A tryptophan with its backbone open to hydrogen bonding marks this site on the target, a DUF1036 domain-containing protein from Actinomycetes. The binder is a 67-residue minibinder. All structures and outcomes here come from computational predictions of the interface, not from measurements.

Target sequence: MGLTISNRYSARVYVAIGFSDDSCPNNTGPHIMGWWGIDPGGSALVYANDVNEYSPMWLYVAEAVDGVVWAGQHAAQVPNEAFNRCWSPGISGGYARGFRELYVGDNEDYTLTLTR

Starting binder: GVLVALLTRKEAKKLLKGKDSVVVLAPVEKPDGRVIEAPVELTKVGKLYIASARDEDDRMVNLQFAD

Predicted structure:
């Protein structure tokens, strides 16, 4: 079980995710973390538990090295280096990223496939 | 195609010894299959184990675990 990101795009993609869990109390969630670098044709297991353990609503952002992005409307400041934090409070040392919603349904496993 | 820490989550738990974070030298498999020893930061957040290390561009990135 888990969330797998499959890179079917033609360039390396860096991915960050957001999800509900117990690690972000007092309405400070979602929990956000990144980055996995995934080569073209590759995949990464970025979450190794039931994707519905807490909520089927996830967030992600993906950025290809050629400048293509998979992004959405949920803005947060995140660093370019590996990070693991709660959505709130924000940080001052990052770069704005727009996270996109991902609804995983009622599955224990989910694969998000990145294509053009 | 992803960097893999050649560690299981159970091994990460043992290496952490109840701490939230530790840096260890551990084998990392590169996307091309080569294995190098590298500093890996292991972190526990809630129920999650997280491994990170520098990639070829000196960028700190998350690794997949072997399990």
């Amino acid at each position: 079980m888990g969330l797998t990101i499959s890179n079917r795009y033609s360039a390396r993609v860096y991915v960050a995710i957001g999800f509900s869990d117990d690690s972000c109390p007092n309405n400070t969630g979602p929990h956000i973390m990144g980055w996995w670098g995934i080569d073209p044709g590759g995949s990464a297991l970025v979450y190794a538990n039931d994707v519905n353990e807490y909520s089927p609503m996830w967030l992600y952002v993906a950025e290809a090295v050629d400048g293509v992005v998979w992004a959405g409307q949920h803005a947060a400041q995140v660093p370019n280096e590996a990070f693991n934090r709660c959505w709130s409070p924000g940080i001052s040392g990052g770069y704005a990223r727009g996270f996109r919603e991902l609804y995983v349904g009622d599955n224990e496993d989910y694969t998000l496939t990145l294509t053009r | 195609g992803v960097l893999v820490a050649l560690l299981t989550r159970k091994e990460a738990k043992k290496l952490l010894k109840g701490k939230d974070s530790v840096v260890v030298l551990a084998p990392v498999e590169k996307p091309d299959g080569r294995v190098i020893e590298a500093p890996v930061e292991l972190t526990k957040v809630g129920k999650l184990y997280i491994a990170s290390a520098r990639d070829e561009d000196d960028r700190m990135v998350n690794l997949q675990f072997a399990d």

Each variant is made from, and compared with, the parent sequence, meaning the best design so far. Residues belong to the binder unless marked as the target's.

Variant R54L/N62S. Predicted outcome: a large loss of affinity. In the parent, R54 on strand 3 forms a salt bridge with target E81, while N62 on strand 4 hydrogen-bonds to the backbone of target G34 and lies against target W35 and W36. The variant cannot be placed reliably. Leucine lacks the charge and serine may lack the reach, so either could be responsible.

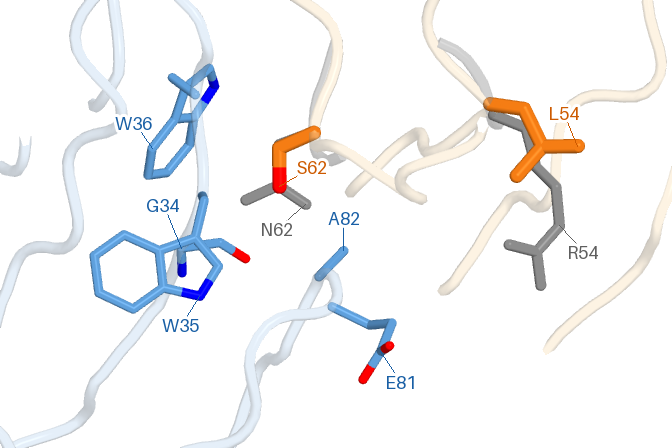
R54L/N62S, with old side chains in gray, new ones in orange, and target G34, W35, W36, E81 and A82 in blue. Each close-up shows one of several predicted models, with close polar atoms joined by dashes; the text goes by what most predictions agree on, which may be fewer bonds.

One would expect the E41N/M60P variant to bind far more weakly than the parent sequence. E41 on strand 2 makes no lasting contact, but the backbone of M60 on strand 4 hydrogen-bonds to target E81 and A82. Proline has no amide hydrogen and distorts strands, which may be why no convincing complex emerges.

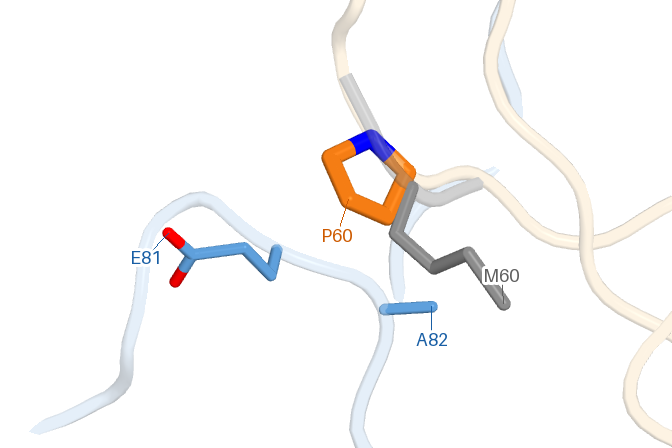
M60P beside target E81 and A82.

Predicted binding with I50V/R59L worsens sharply. On strand 3, the shorter V50 still meets target M33 but no longer target N84. On strand 4, L59 stays against target Y14 but cannot make arginine's hydrogen bond to the backbone of target N80. The salt bridge from E56 to target R12 also goes, so the cost may be spread over several contacts.

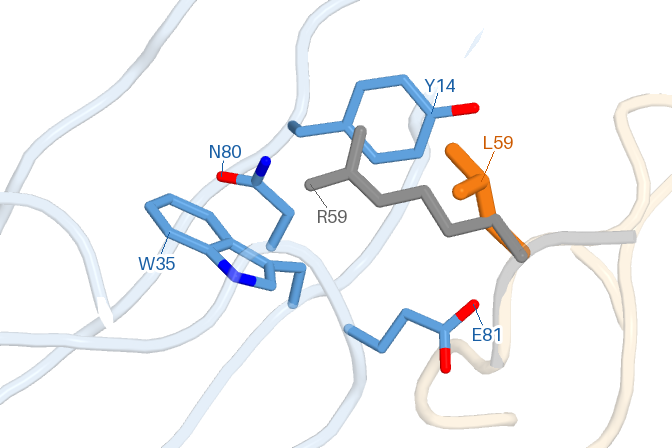
R59L among target Y14, W35, N80 and E81.

Variant N62I/L63Q. Predicted outcome: a steep drop in affinity. Loop residue L63 only grazes target W36, whereas the N62 side chain bonds to the backbone of target G34, as isoleucine cannot. That makes N62I the likelier cause, although the variant has no dependable bound structure to inspect.

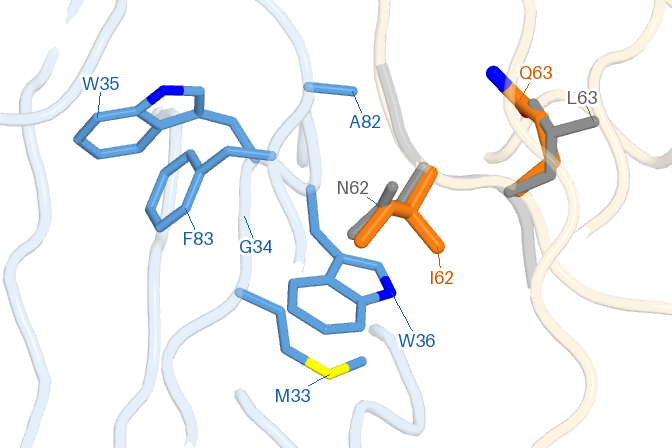
N62I/L63Q near target M33, G34, W35 and W36.

The R9K/K47N variant is expected to bind more weakly than its parent. Position 9 on helix 1 only brushes the target with either side chain. In a loop, K47 forms a salt bridge with target E53, while the shorter, neutral N47 finds no regular partner. Losing that charge pair plausibly outweighs a new contact between R59 and target W35.

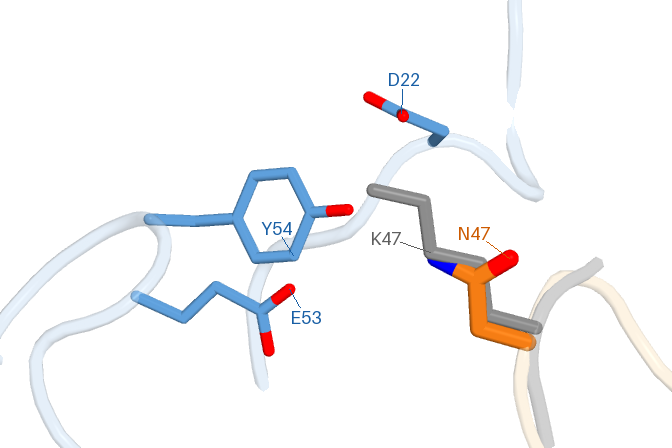
K47N with target D22, E53 and Y54.

Modelled binding with K47W/D55Y falls steeply. Tryptophan cannot keep the salt bridge to target E53, and tyrosine puts a large ring on strand 3 where the compact D55 hydrogen-bonds to target Y14. The binder's placement becomes uncertain, and the effects of lost charge and added bulk cannot be separated.

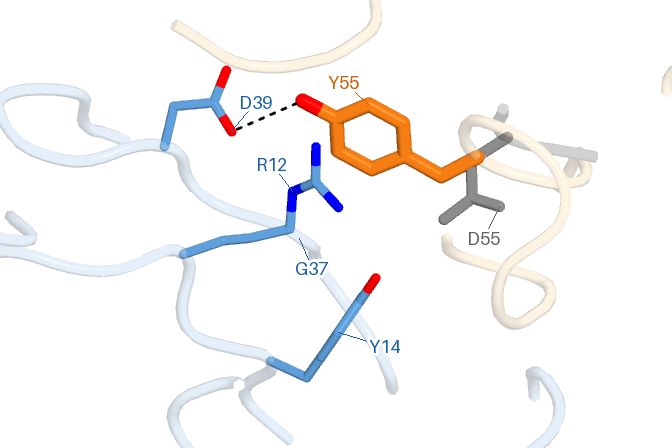
D55Y near target R12, Y14, G37 and D39.

Variant D55N/M60R. Predicted outcome: a gain of affinity. N55 keeps the hydrogen bond to target Y14, and R60 keeps methionine's backbone bonds and packing with target E81 and A82. The differences lie elsewhere: D57 gains a hydrogen bond to target Y14, and R59 trades an unfavorable approach to target R97 for a salt bridge with target E63 and contact with target W35, though V45 leaves target H31. The altered charges may help this region settle, but neither mutation can be credited alone. Both are carried forward.

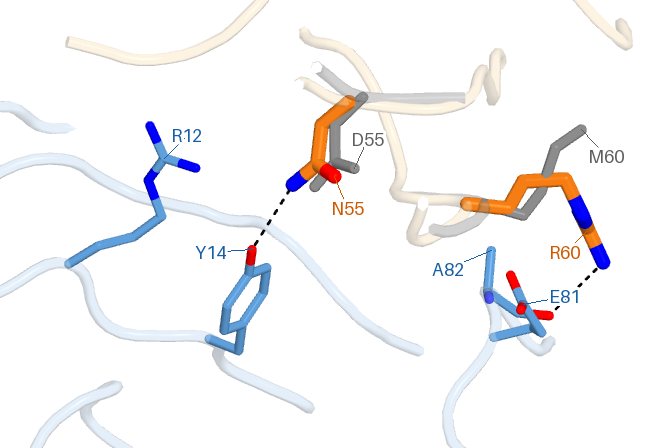
D55N/M60R with target R12, Y14, E81 and A82.

One would expect G1M/V61T to bind much more weakly than the new parent sequence. The N-terminal M1 keeps the backbone bond to target D39 and adds contact with target G42, while T61 on strand 4 still rests on target Y14. However, V2 loses target A44, and R59 loses its bridge to target E63 and its packing against target N80. A bulkier terminus, or a hydroxyl against the aromatic ring, may shift the fit.

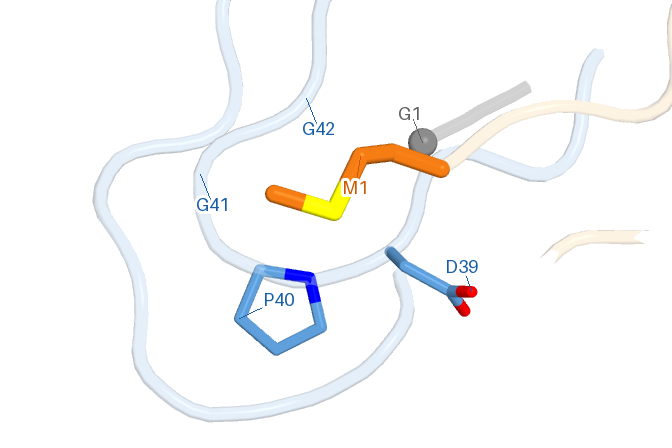
G1M beside target D39, P40, G41 and G42.

Predicted binding with L42I/L48V improves. Position 42 on strand 2 has no consistent contact before or after. On strand 3, L48 lies against target F19 and Y47, whereas V48 meets target Y47 and A48. V45 gains target H31 and M33, and R9 gains target A48, although I50 loses target N84 and a few other contacts lapse. Both new residues are beta-branched and may steady their strands. Both join the parent sequence.

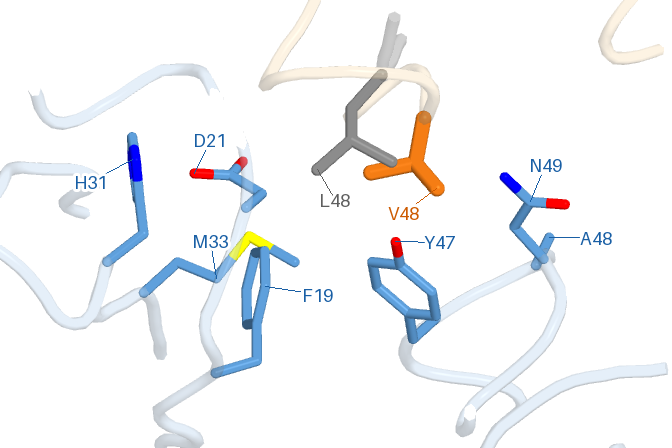
L48V among target F19, H31, M33, Y47 and A48.

Variant R9T/R59Y. Predicted outcome: a large loss of affinity. In the parent, R9 touches target A48, and R59 lies along target Y14, W35 and N80, hydrogen-bonding to the backbone of the last. The variant yields no trustworthy arrangement. A rigid ring probably cannot reproduce arginine's flexible reach, though shortening position 9 may also matter.

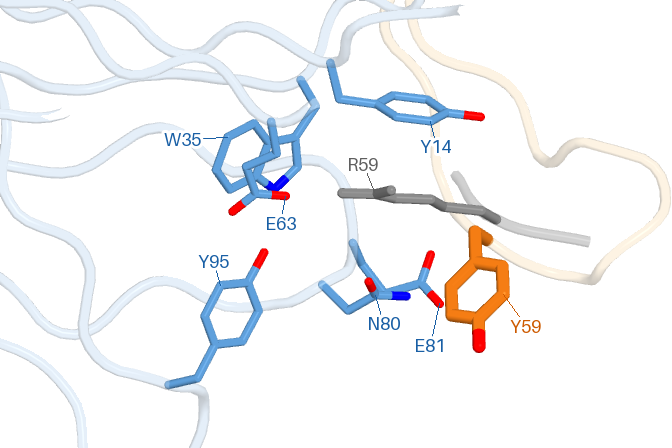
R59Y laid onto the parent's pose, near target Y14, W35, E63 and N80.

The D58Y/N62L variant is expected to bind far less tightly than its parent. D58 on strand 4 only skims target E81. Leucine at 62 is close to asparagine in size but has no amide to offer the backbone of target G34. No reliable complex results, which suggests that shape alone is not enough here, though the added tyrosine could share the blame.

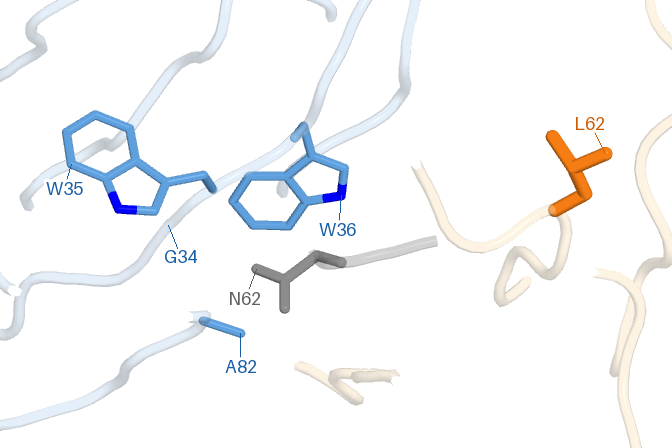
N62L overlaid on the parent's pose, with target G34, W35, W36 and A82.

Computed binding with I50F/L63H worsens greatly. F50 meets target M33 and W36 just as isoleucine does, H63 gives up a faint contact with target W36, and R9 comes away from target A48. These modest changes do not explain so large a loss.

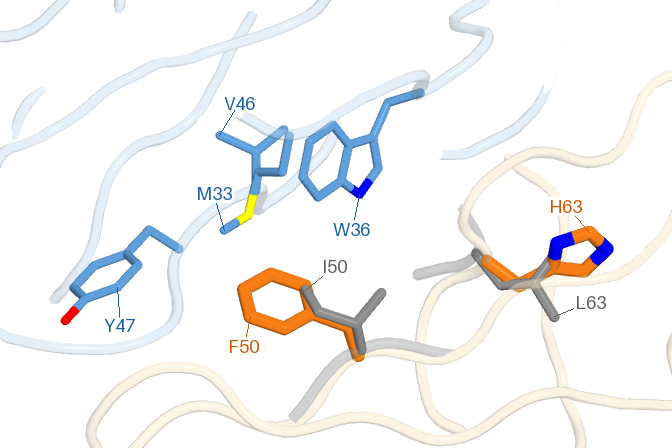
I50F/L63H with target M33, W36, V46 and Y47.

Variant G1M/Q64K. Predicted outcome: much lower affinity. M1 again preserves the backbone bond to target D39. Loop residue Q64 rests on target L45 and hydrogen-bonds to its backbone, and K64 does neither. That is a plausible cause, but G1M appears in an earlier poor variant too and cannot be ruled out.

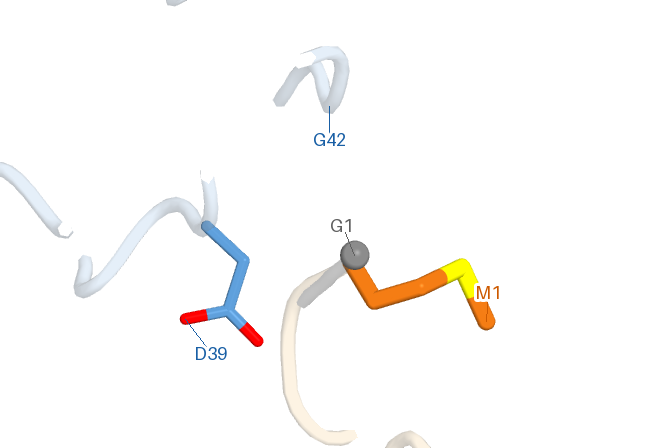
G1M near target D39 and G42.

One would expect the I50N variant to bind more tightly than the parent sequence. N50 keeps contact with target M33 and exchanges target W36 for target N84. Nearby, T43 gains a hydrogen bond to target N84 and V48 moves from target Y47 to target F19. V2 regains target A44, while V45 and K47 lose some packing. A small polar side chain may suit the surroundings of target N84 better than a hydrophobic one. The mutation is kept.

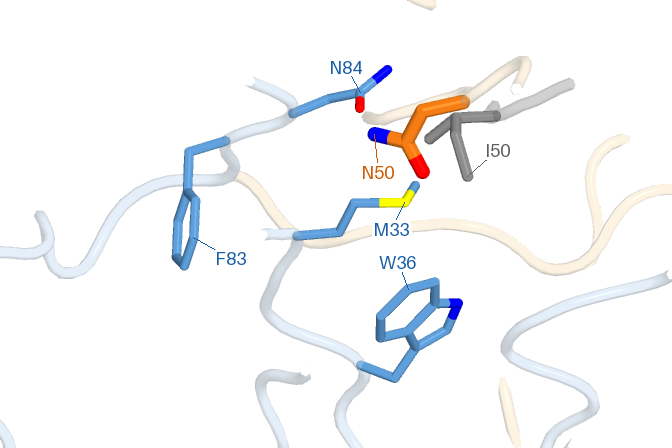
I50N among target M33, W36, F83 and N84.

Predicted binding with N62F deteriorates severely. N62 nestles against target G34, W35 and W36, bonding to the target backbone through both its side chain and its main chain. With phenylalanine the binder finds no well-defined position. This single mutation supports what the serine, isoleucine and leucine variants suggest: the spot probably needs a compact amide.

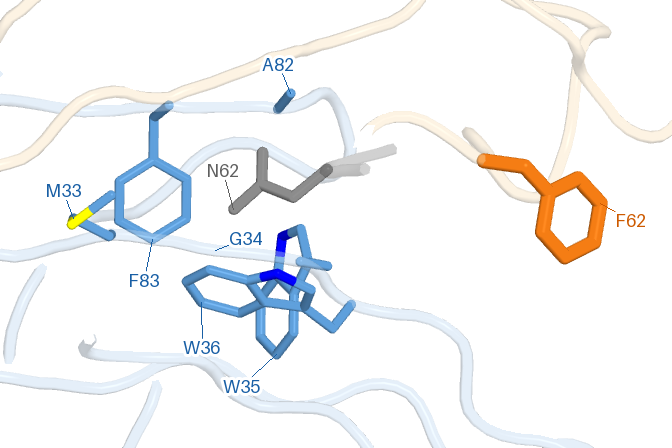
N62F superimposed on the parent's pose, near target G34, W35, W36 and F83.

Variant T43H. Predicted outcome: essentially no change in affinity. On strand 2, histidine loses threonine's hydrogen bond to target N84, but N50 and the V48 backbone bond to that residue instead, and the V45 backbone bonds to target S23. R60 and N62 lose some packing. The gains and losses appear to cancel, and the parent sequence keeps T43.

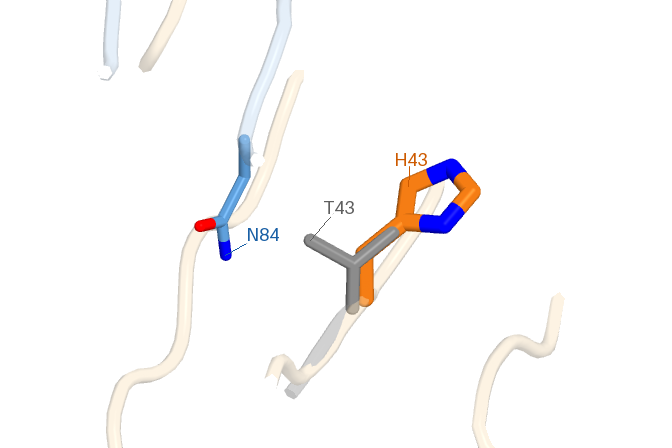
T43H beside target N84.

The best design overall is L42I/L48V/I50N/D55N/M60R. Its interface is modelled with confidence, and it is predicted to bind far better than the starting binder.

Final binder: GVLVALLTRKEAKKLLKGKDSVVVLAPVEKPDGRVIEAPVEITKVGKVYNASARNEDDRRVNLQFAD

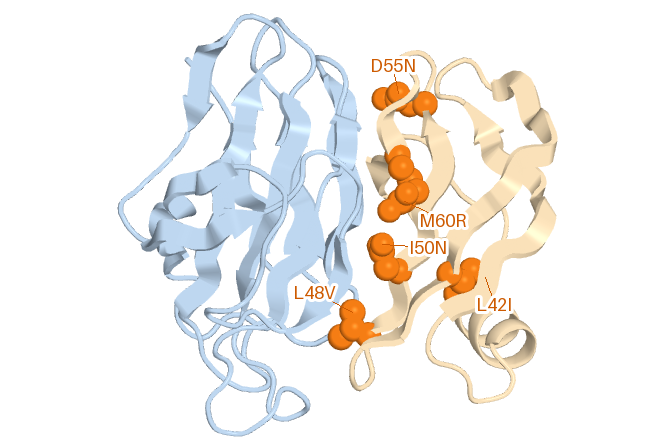
The final complex, with the target in pale blue, the binder in pale orange and side chains that differ from the start as orange spheres.

The predictions favor a binder whose strand 4 hydrogen-bonds to the target backbone. Asparagine at 62, against target G34 to W36, is the clearest preference. Position 60 bonds to target E81 and A82 through its main chain and accepts methionine or arginine. On the evidence of paired mutations, the patch around target Y14 favors arginine at 59, valine at 61 and a small hydrogen-bonding residue at 55.

Across target F19, H31, M33 and N84, the predictions favor compact side chains: valine at 45 and 48 and asparagine at 50, with threonine or histidine tolerated at 43. At the edges, the best design retains G1, K47, the bond from Q64 to target L45, and the salt bridges from R54 to target E81 and from E56 to target R12. The main thing to avoid is replacing N62, followed, less certainly, by proline at 60, bulky residues at 1, 50 or 55, and removal of the positive charge at 47, 54 or 59.